# Designing a minibinder against a DUF2521 family protein

The site on this DUF2521 family protein from Bacillaceae poses a problem of mixed chemistry. Its helices expose hydrophobic side chains among acidic and basic ones, so a binder must cover nonpolar surface without stranding nearby charges.

Target sequence: MSNTIVSLNERRRKKEWDFEKKILRTLSIKDIQSISETFFIPVFPNFHFQYSFMEDACVDLAIDSFLLGAKYSRLGVRGEDDISIKERANREVKFLVKELYNFMYGWVHDPKAKEEKMFEAVDGFVVHWWEKGFETGKTRLLLRLQ

Starting binder, 75 residues: MDDEEDEAERRRLARAAFLIIMRLVELKEEREGKAPSREEVKEIFEEYTPDNDDVVIDDDEPREFIEEYAARQAQ

Here is the predicted structure of the unmutated complex.
Amino acid sequence: MSNTIVSLNERRRKKEWDFEKKILRTLSIKDIQSISETFFIPVFPNFHFQYSFMEDACVDLAIDSFLLGAKYSRLGVRGEDDISIKERANREVKFLVKELYNFMYGWVHDPKAKEEKMFEAVDGFVVHWWEKGFETGKTRLLLRLQ
Amino acid sequence: MDDEEDEAERRRLARAAFLIIMRLVELKEEREGKAPSREEVKEIFEEYTPDNDDVVIDDDEPREFIEEYAARQAQ
Repeated sequence: MSNTIVSLNERRRKKEWDFEKKILRTLSIKDIQSISETFFIPVFPNFHFQYSFMEDACVDLAIDSFLLGAKYSRLGVRGEDDISIKERANREVKFLVKELYNFMYGWVHDPKAKEEKMFEAVDGFVVHWWEKGFETGKTRLLLRLQ
Repeated sequence: MDDEEDEAERRRLARAAFLIIMRLVELKEEREGKAPSREEVKEIFEEYTPDNDDVVIDDDEPREFIEEYAARQAQ
């Protein structure tokens, strides 16, 4: 065969890269800020004043959660129900929750007094961005199937 | 209309944009199995255009980011 045939692996990697680029362009930086405040100001009243690291961590985990939701969006396009898809993603979602929780636990004053509220805020934040990525990913895939 | 407040907001938005760009660099590395070149990082930076935000980045910031990235790879 001639060299005109493109490797299937190269085409797959290019499609994945193109998808990830498009997905992250849709991620609103101002929404990350607004949602971070919604979840974390009730738990950490000085959220913005003490640590730019807290803002960076929220951005990093919003990115990771958004991409993870988008990764699972093909199952939704194929018709699998949302509860089943969330069960498949559960271990990975819990990993992201644990990462952000442990980061905040290590940086906040008197974390024991806030453990339940902090976990709930972190869990809600990660799930929020996972769901946004999942819905955005489905929309992008459906537009390609037109 | 405090100039310092406006500049602080611009830096905050630019910082978040840098974090997204760094993730794109990391994703490209994961997909290709090798670190992107300096020119590939510059391309990612220049092509990133968020759909929903007016991010303003000073002309010098892409150069500084690319040089910092290259320094990390030299370690």

All structures and binding outcomes here are computed predictions, not experimental measurements. Each variant is compared with the parent, the best design so far, and its substitutions carry forward only if it becomes the new parent.

1. L24M/P50A changes binder Leu24, which lies in helix 1 against target Trp17, Lys21 and Leu24, and Pro50, which grazes target Arg25 from helix 2. Predicted affinity is essentially unchanged, and the parent stays. Met24 trades Lys21 for Arg25, apparently an even exchange, while Ala50 makes no lasting contact.

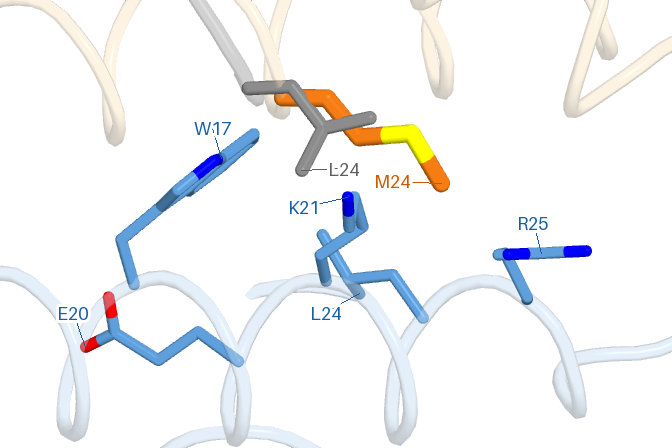
L24M near target Trp17, Lys21, Leu24 and Arg25, with the old side chain gray, the new one orange and target residues blue. Each close-up shows one of several predicted models, with close polar atoms joined by dashes; a bond that most other predictions lack is treated as absent in the text.

2. L19R/I20V alters neighbors in helix 1: Leu19 rests on target Asp56 and Val59, and Ile20 on target Leu24, Ile29 and Ile63. Computed binding goes up, making this the parent. Arg19 keeps the packing and adds salt bridges to Asp56 and Asp60, while Val20 gives up Ile29. Pairing those carboxylates plausibly helps, though neither substitution is tested alone.

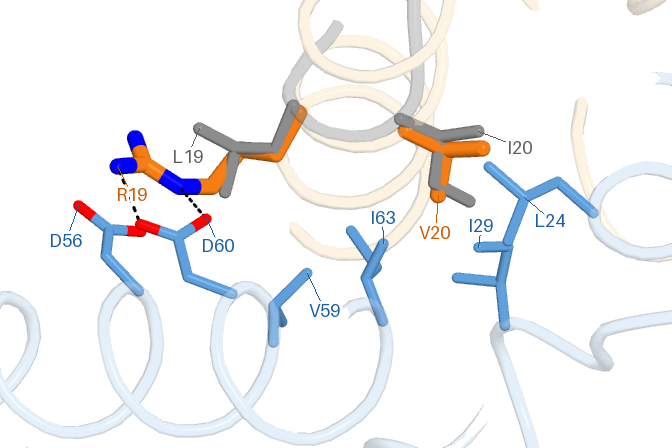
L19R/I20V with target Leu24, Ile29, Asp56, Val59, Asp60 and Ile63.

3. R19I/E47D replaces that arginine and shortens binder Glu47, which pairs with target Lys21. The variant underperforms in silico and is dropped. Ile19 still packs but cannot bond to either aspartate, and Asp47 only brushes target Arg25. Either loss of polar partners could be responsible.

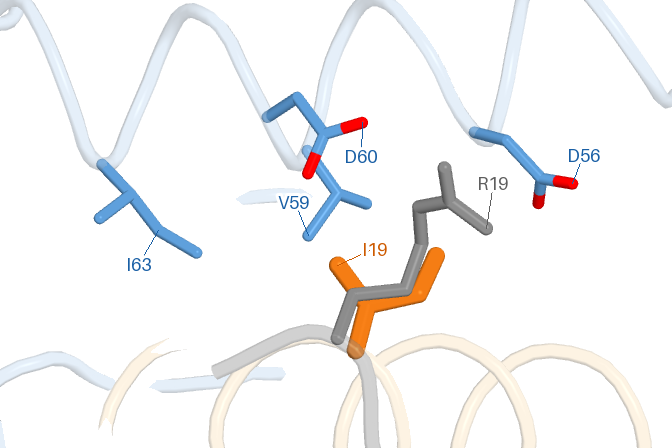
R19I beside target Asp56, Val59, Asp60 and Ile63.

4. L27M/E47K/Y48F changes binder Leu27, which contacts target Trp17 and Glu20, along with Glu47, paired with target Lys21, and Tyr48, which leans on target Arg25. Predicted affinity falls sharply, so the parent stands. The model finds no reliable placement for the binder, leaving no contacts to interpret. Repulsion between Lys47 and the target's basic residues is one possibility.

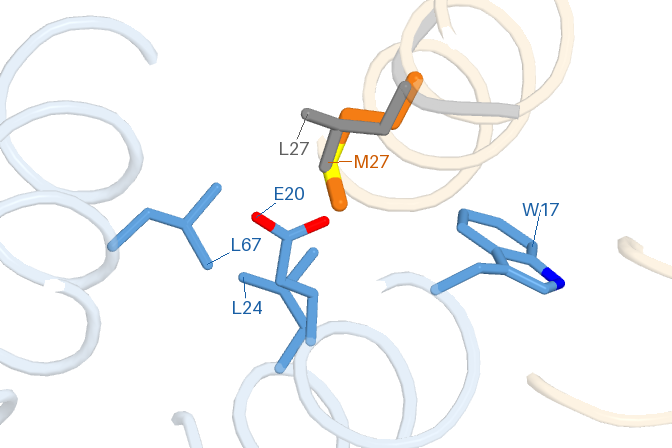
L27M with target Trp17, Glu20, Leu24 and Leu67.

5. In R31A/T49L, the outgoing binder Arg31 bridges to target Glu16 and Glu20, packs against Trp17 and hydrogen-bonds to Arg13 through the backbone; Thr49 has no persistent partner. The pair is predicted to stabilize the complex and is adopted. Ala31 lightly touches Arg13 and Trp17, and Leu49 stays off the target. These contacts do not explain the gain, although alanine's preference for helices may contribute.

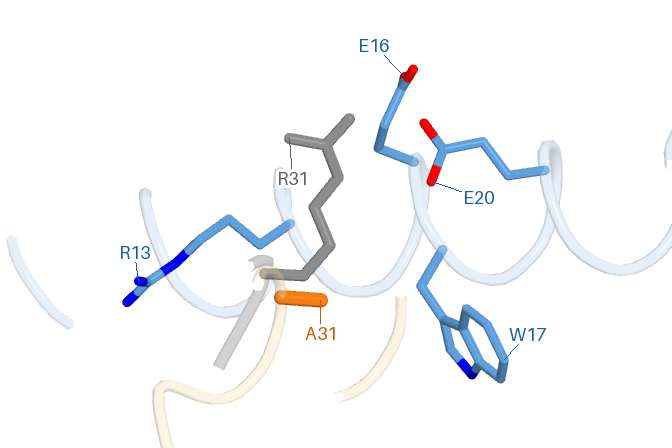
R31A among target Arg13, Glu16, Trp17 and Glu20.

6. E9Q/L13D/A16G reworks early helix 1, where Glu9 hydrogen-bonds to target Gln33, Leu13 covers target Ile29 and Lys30, and Ala16 meets target Ile29 and Val59. The variant outperforms in silico and becomes the parent. Gln9 keeps its bond, Asp13 engages Lys30 and Gln33, and Gly16 makes only slight contact. Binder Arg12 also gains a salt bridge to target Glu37, so the richer polar network may outweigh the lost packing.

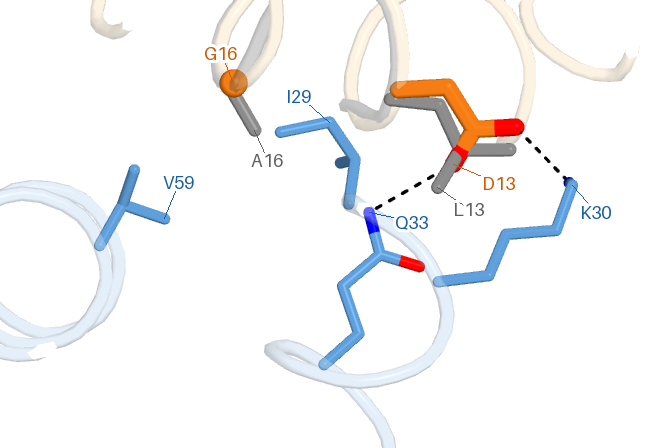
L13D/A16G facing target Ile29, Lys30, Gln33 and Val59.

7. L24V/E47I replaces binder Leu24, nestled against target Trp17, Lys21 and Leu24, and Glu47, now paired with both target Lys21 and Arg25. Computed binding goes down steeply, and neither is kept. Val24 retains packing only with target Leu24, though it gains a backbone hydrogen bond to Trp17, and Ile47 touches Arg25 without balancing its charge. Poorer coverage of the tryptophan and lost salt bridges probably both matter.

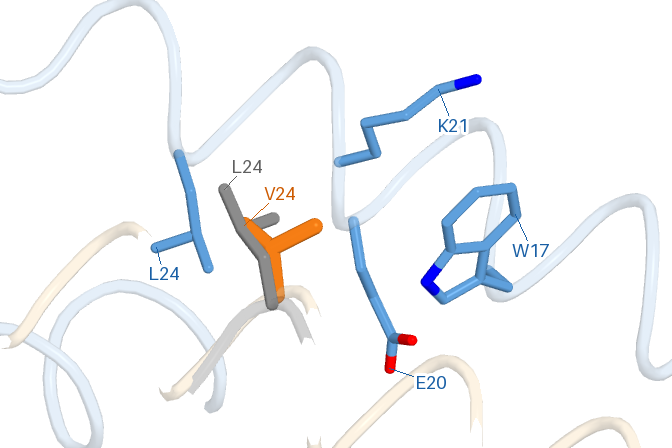
L24V beside target Trp17, Glu20, Lys21 and Leu24.

8. R19E/R23D reverses the charges of binder Arg19, paired with target Asp56 and Asp60, and Arg23, which bridges to target Asp64 and lies across Leu24, Ile63 and Leu67. The variant is far inferior by the score and is discarded. The binder docks differently, with Asp23 bridging to target Arg25 and Glu19 grazing it. The target's aspartates likely repel the new carboxylates from the original position.

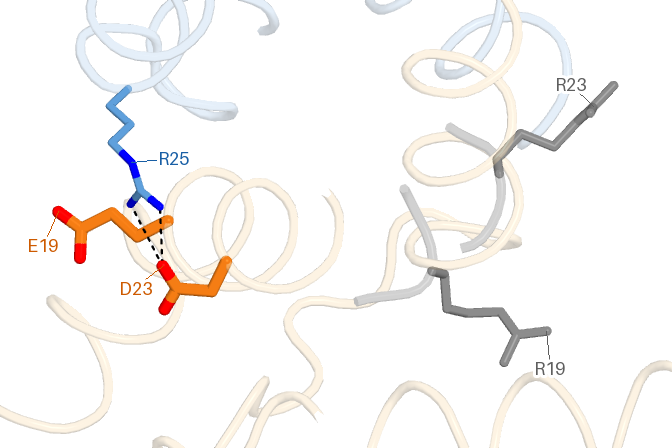
R19E/R23D near target Arg25, with the old binder laid onto the new pose.

9. R15E/R23K/K28L changes binder Arg15, bonded to target Ser52 and Asp56; Arg23, paired with target Asp64; and Lys28, resting on target Trp17. Together they are predicted to destabilize the complex severely, and the parent remains. Lys23 keeps its salt bridge but loses target Leu24, and Leu28 still touches Trp17. Glu15 is the likeliest cause, since it sits near the like charge of target Glu55, and binder Arg12 and Asp13 lose their salt bridges too.

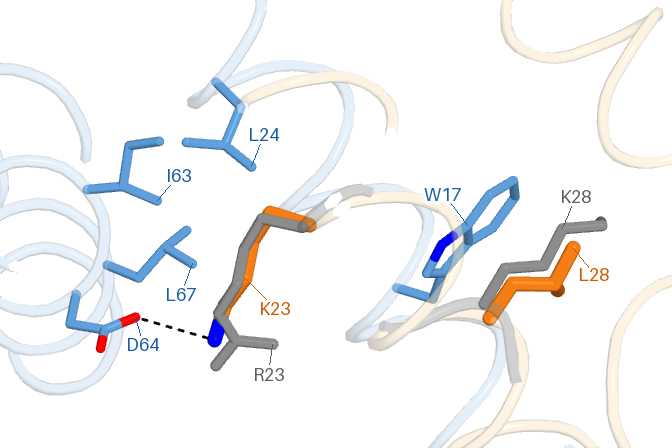
R23K/K28L with target Trp17, Leu24, Ile63, Asp64 and Leu67.

10. R15K/L24M revisits binder Arg15, the partner of target Ser52 and Asp56, and binder Leu24, against target Trp17, Lys21 and Leu24. Computed binding holds level, leaving the parent in place. Lys15 loses Ser52 but still bridges to Asp56, and Met24 again covers Trp17 and Leu24. Preserving charge at one position and hydrophobic reach at the other seems sufficient.

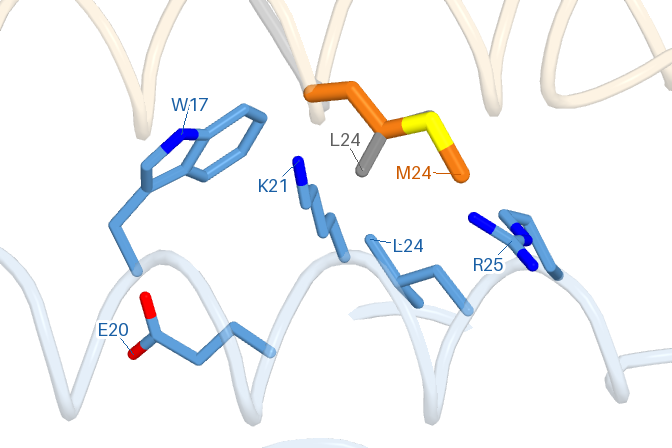
L24M against target Trp17, Lys21, Leu24 and Arg25.

11. R15K/D53K combines the same substitution opposite target Ser52 and Asp56 with a charge reversal at binder Asp53, a loop residue with no regular contact in this parent. The variant ties in silico and is not adopted. Lys15 again pairs with Asp56, while Lys53 finds no partner, which may be why its charge matters little.

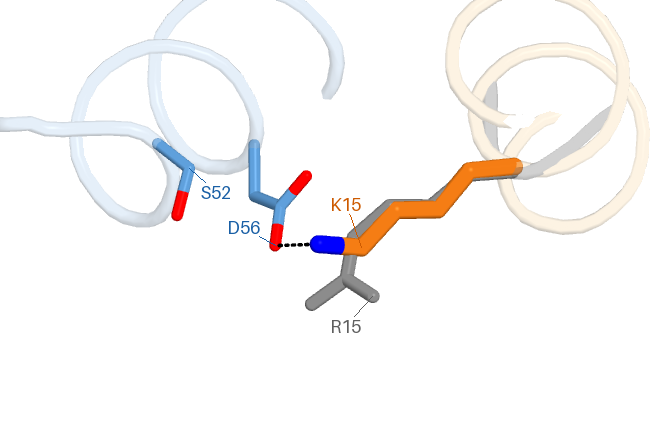
R15K beside target Ser52 and Asp56.

12. R12L/D13V puts hydrophobic side chains in place of binder Arg12, which bridges to target Glu37 and Glu55, and Asp13, bonded to target Lys30 and Gln33. Predicted affinity falls, and the parent is retained. Leu12 packs against Gln33 and Val13 against Ile29 and Lys30, but this evidently fails to make up for the polar bonds.

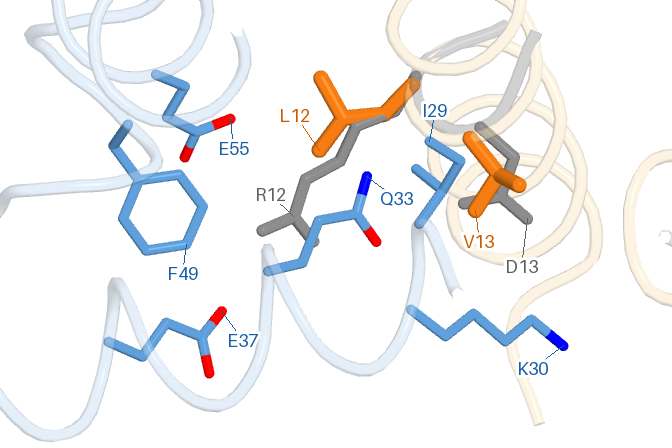
R12L/D13V with target Ile29, Lys30, Gln33, Glu37 and Glu55.

13. E47Q/D54W neutralizes binder Glu47, the partner of target Lys21 and Arg25, and enlarges Asp54, which touches target Lys30 from a loop. The variant underperforms badly in silico and is set aside. Gln47 only skims its former partners, Trp54 makes no stable contact, and binder Leu24, Leu27 and Ala31 lose their packing on target Trp17. Glu47 may anchor this region, though the tryptophan could share the blame.

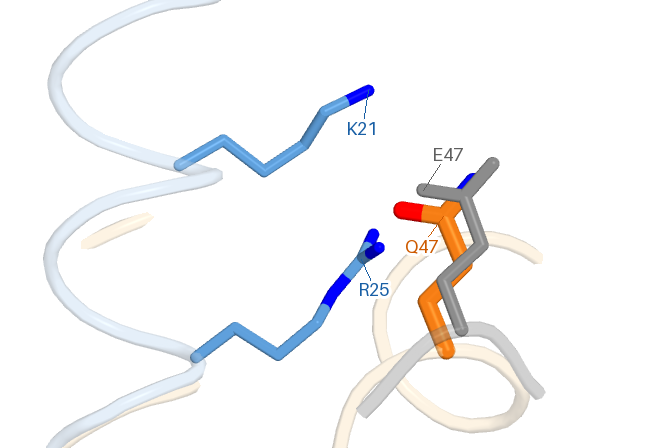
E47Q near target Lys21 and Arg25.

14. A35I/I44L changes binder Ala35, a loop residue clear of the target, and Ile44, which brushes target Trp17 from helix 2. Predicted affinity hardly moves, so the parent continues. Leu44 packs more fully against Trp17, while Ile35 has no partner. With helix 1 already covering that ring, more contact may add little.

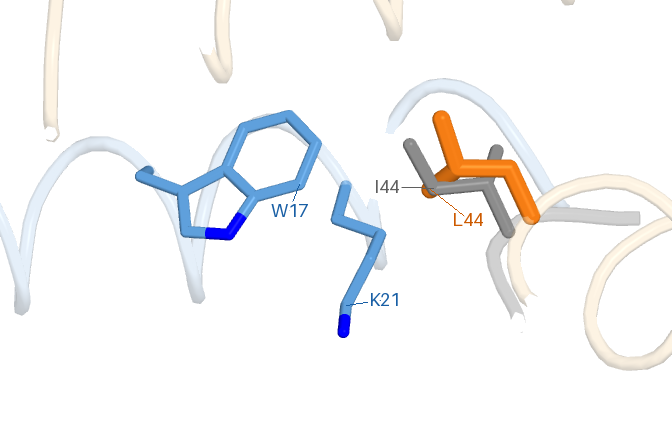
I44L beside target Trp17 and Lys21.

15. D13S/R23V removes the charges of binder Asp13, bonded to target Lys30 and Gln33, and Arg23, which spans target Leu24, Ile63 and Leu67 and pairs with Asp64. Computed binding goes down heavily, and both are rejected. Ser13 makes only glancing contacts, and Val23 reaches just Ile63. The short side chains probably cost both ion pairing and hydrophobic coverage.

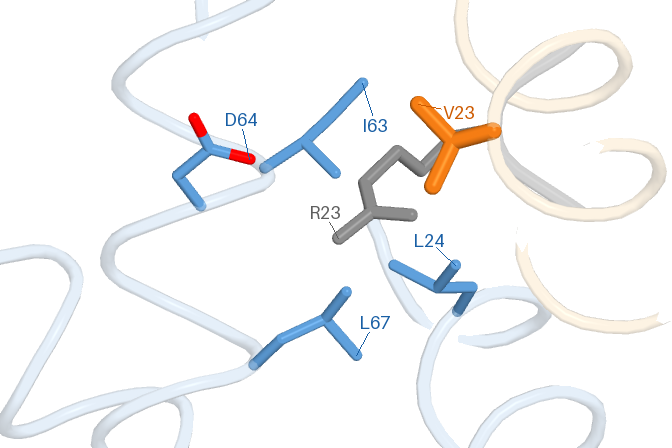
R23V with target Leu24, Ile63, Asp64 and Leu67.

16. G16Y/L27G enlarges binder Gly16, in faint contact with target Ile29 and Val59, and strips the side chain from Leu27, which lies on target Trp17 and Glu20. By the score, the variant is much inferior, and the parent stays. Tyr16 packs against target Ile29, Ile32, Gln33, Glu55 and Val59 and hydrogen-bonds to Glu55, while Gly27 scarcely meets Trp17. Losing the leucine, weakening the helix or crowding the interface could each outweigh those new contacts.

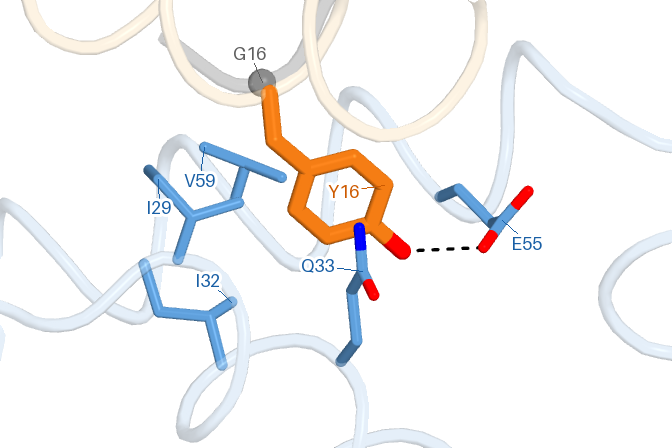
G16Y among target Ile29, Ile32, Gln33, Glu55 and Val59.

17. R19Q/I44L replaces binder Arg19, which touches target Val59 and bridges to Asp56 and Asp60, and Ile44, at the edge of target Trp17. Computed binding is about the same, and the parent is kept. Gln19 hydrogen-bonds to Asp60 and the Asp56 backbone while still touching Val59, and Leu44 again packs against Trp17. Position 19 may therefore need a hydrogen-bond donor more than a full charge.

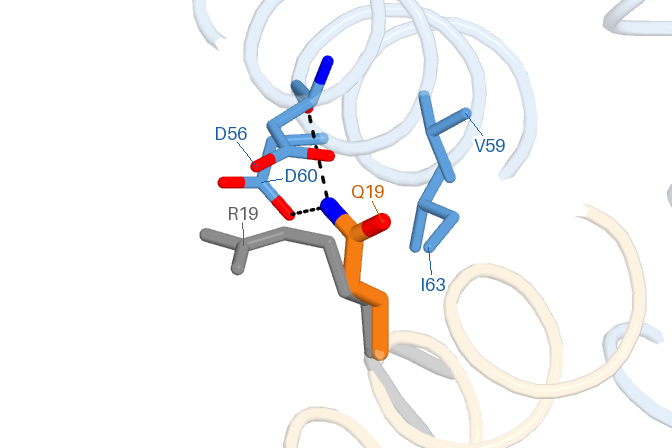
R19Q facing target Asp56, Val59, Asp60 and Ile63.

The best design is variant 6, which carries L19R/I20V, R31A/T49L and E9Q/L13D/A16G. Its predicted affinity is far above the starting binder's, and its interface is modelled with confidence.

Final sequence: MDDEEDEAQRRRDARGAFRVIMRLVELKEEAEGKAPSREEVKEIFEEYLPDNDDVVIDDDEPREFIEEYAARQAQ

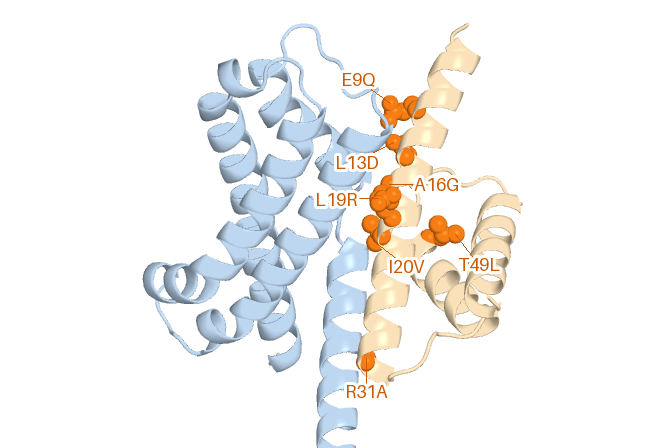
The final complex, with the target pale blue, the binder pale orange and side chains that differ from the start as orange spheres.

The predictions favor a binder helix that follows the target's changing chemistry, although grouped substitutions leave each residue's share uncertain. Facing the target's acidic stretch, they favor arginine at binder position 12, arginine or lysine at 15, arginine or glutamine at 19, and a long basic side chain at 23 that crosses Ile63 and pairs with Asp64. Target Lys30 suits aspartate at binder position 13, while target Lys21 and Arg25 suit glutamate at 47 in helix 2.

The nonpolar surface around target Trp17, Leu24 and Ile63 is served by valine at binder position 20, leucine or methionine at 24, and leucine at 27. Small residues suffice at 16 and 31. The predictions argue against carboxylates at 15, 19 or 23, against trading the polar partners at 12, 19, 23 or 47 for hydrophobic ones, and against shortening the side chains at 24 and 27.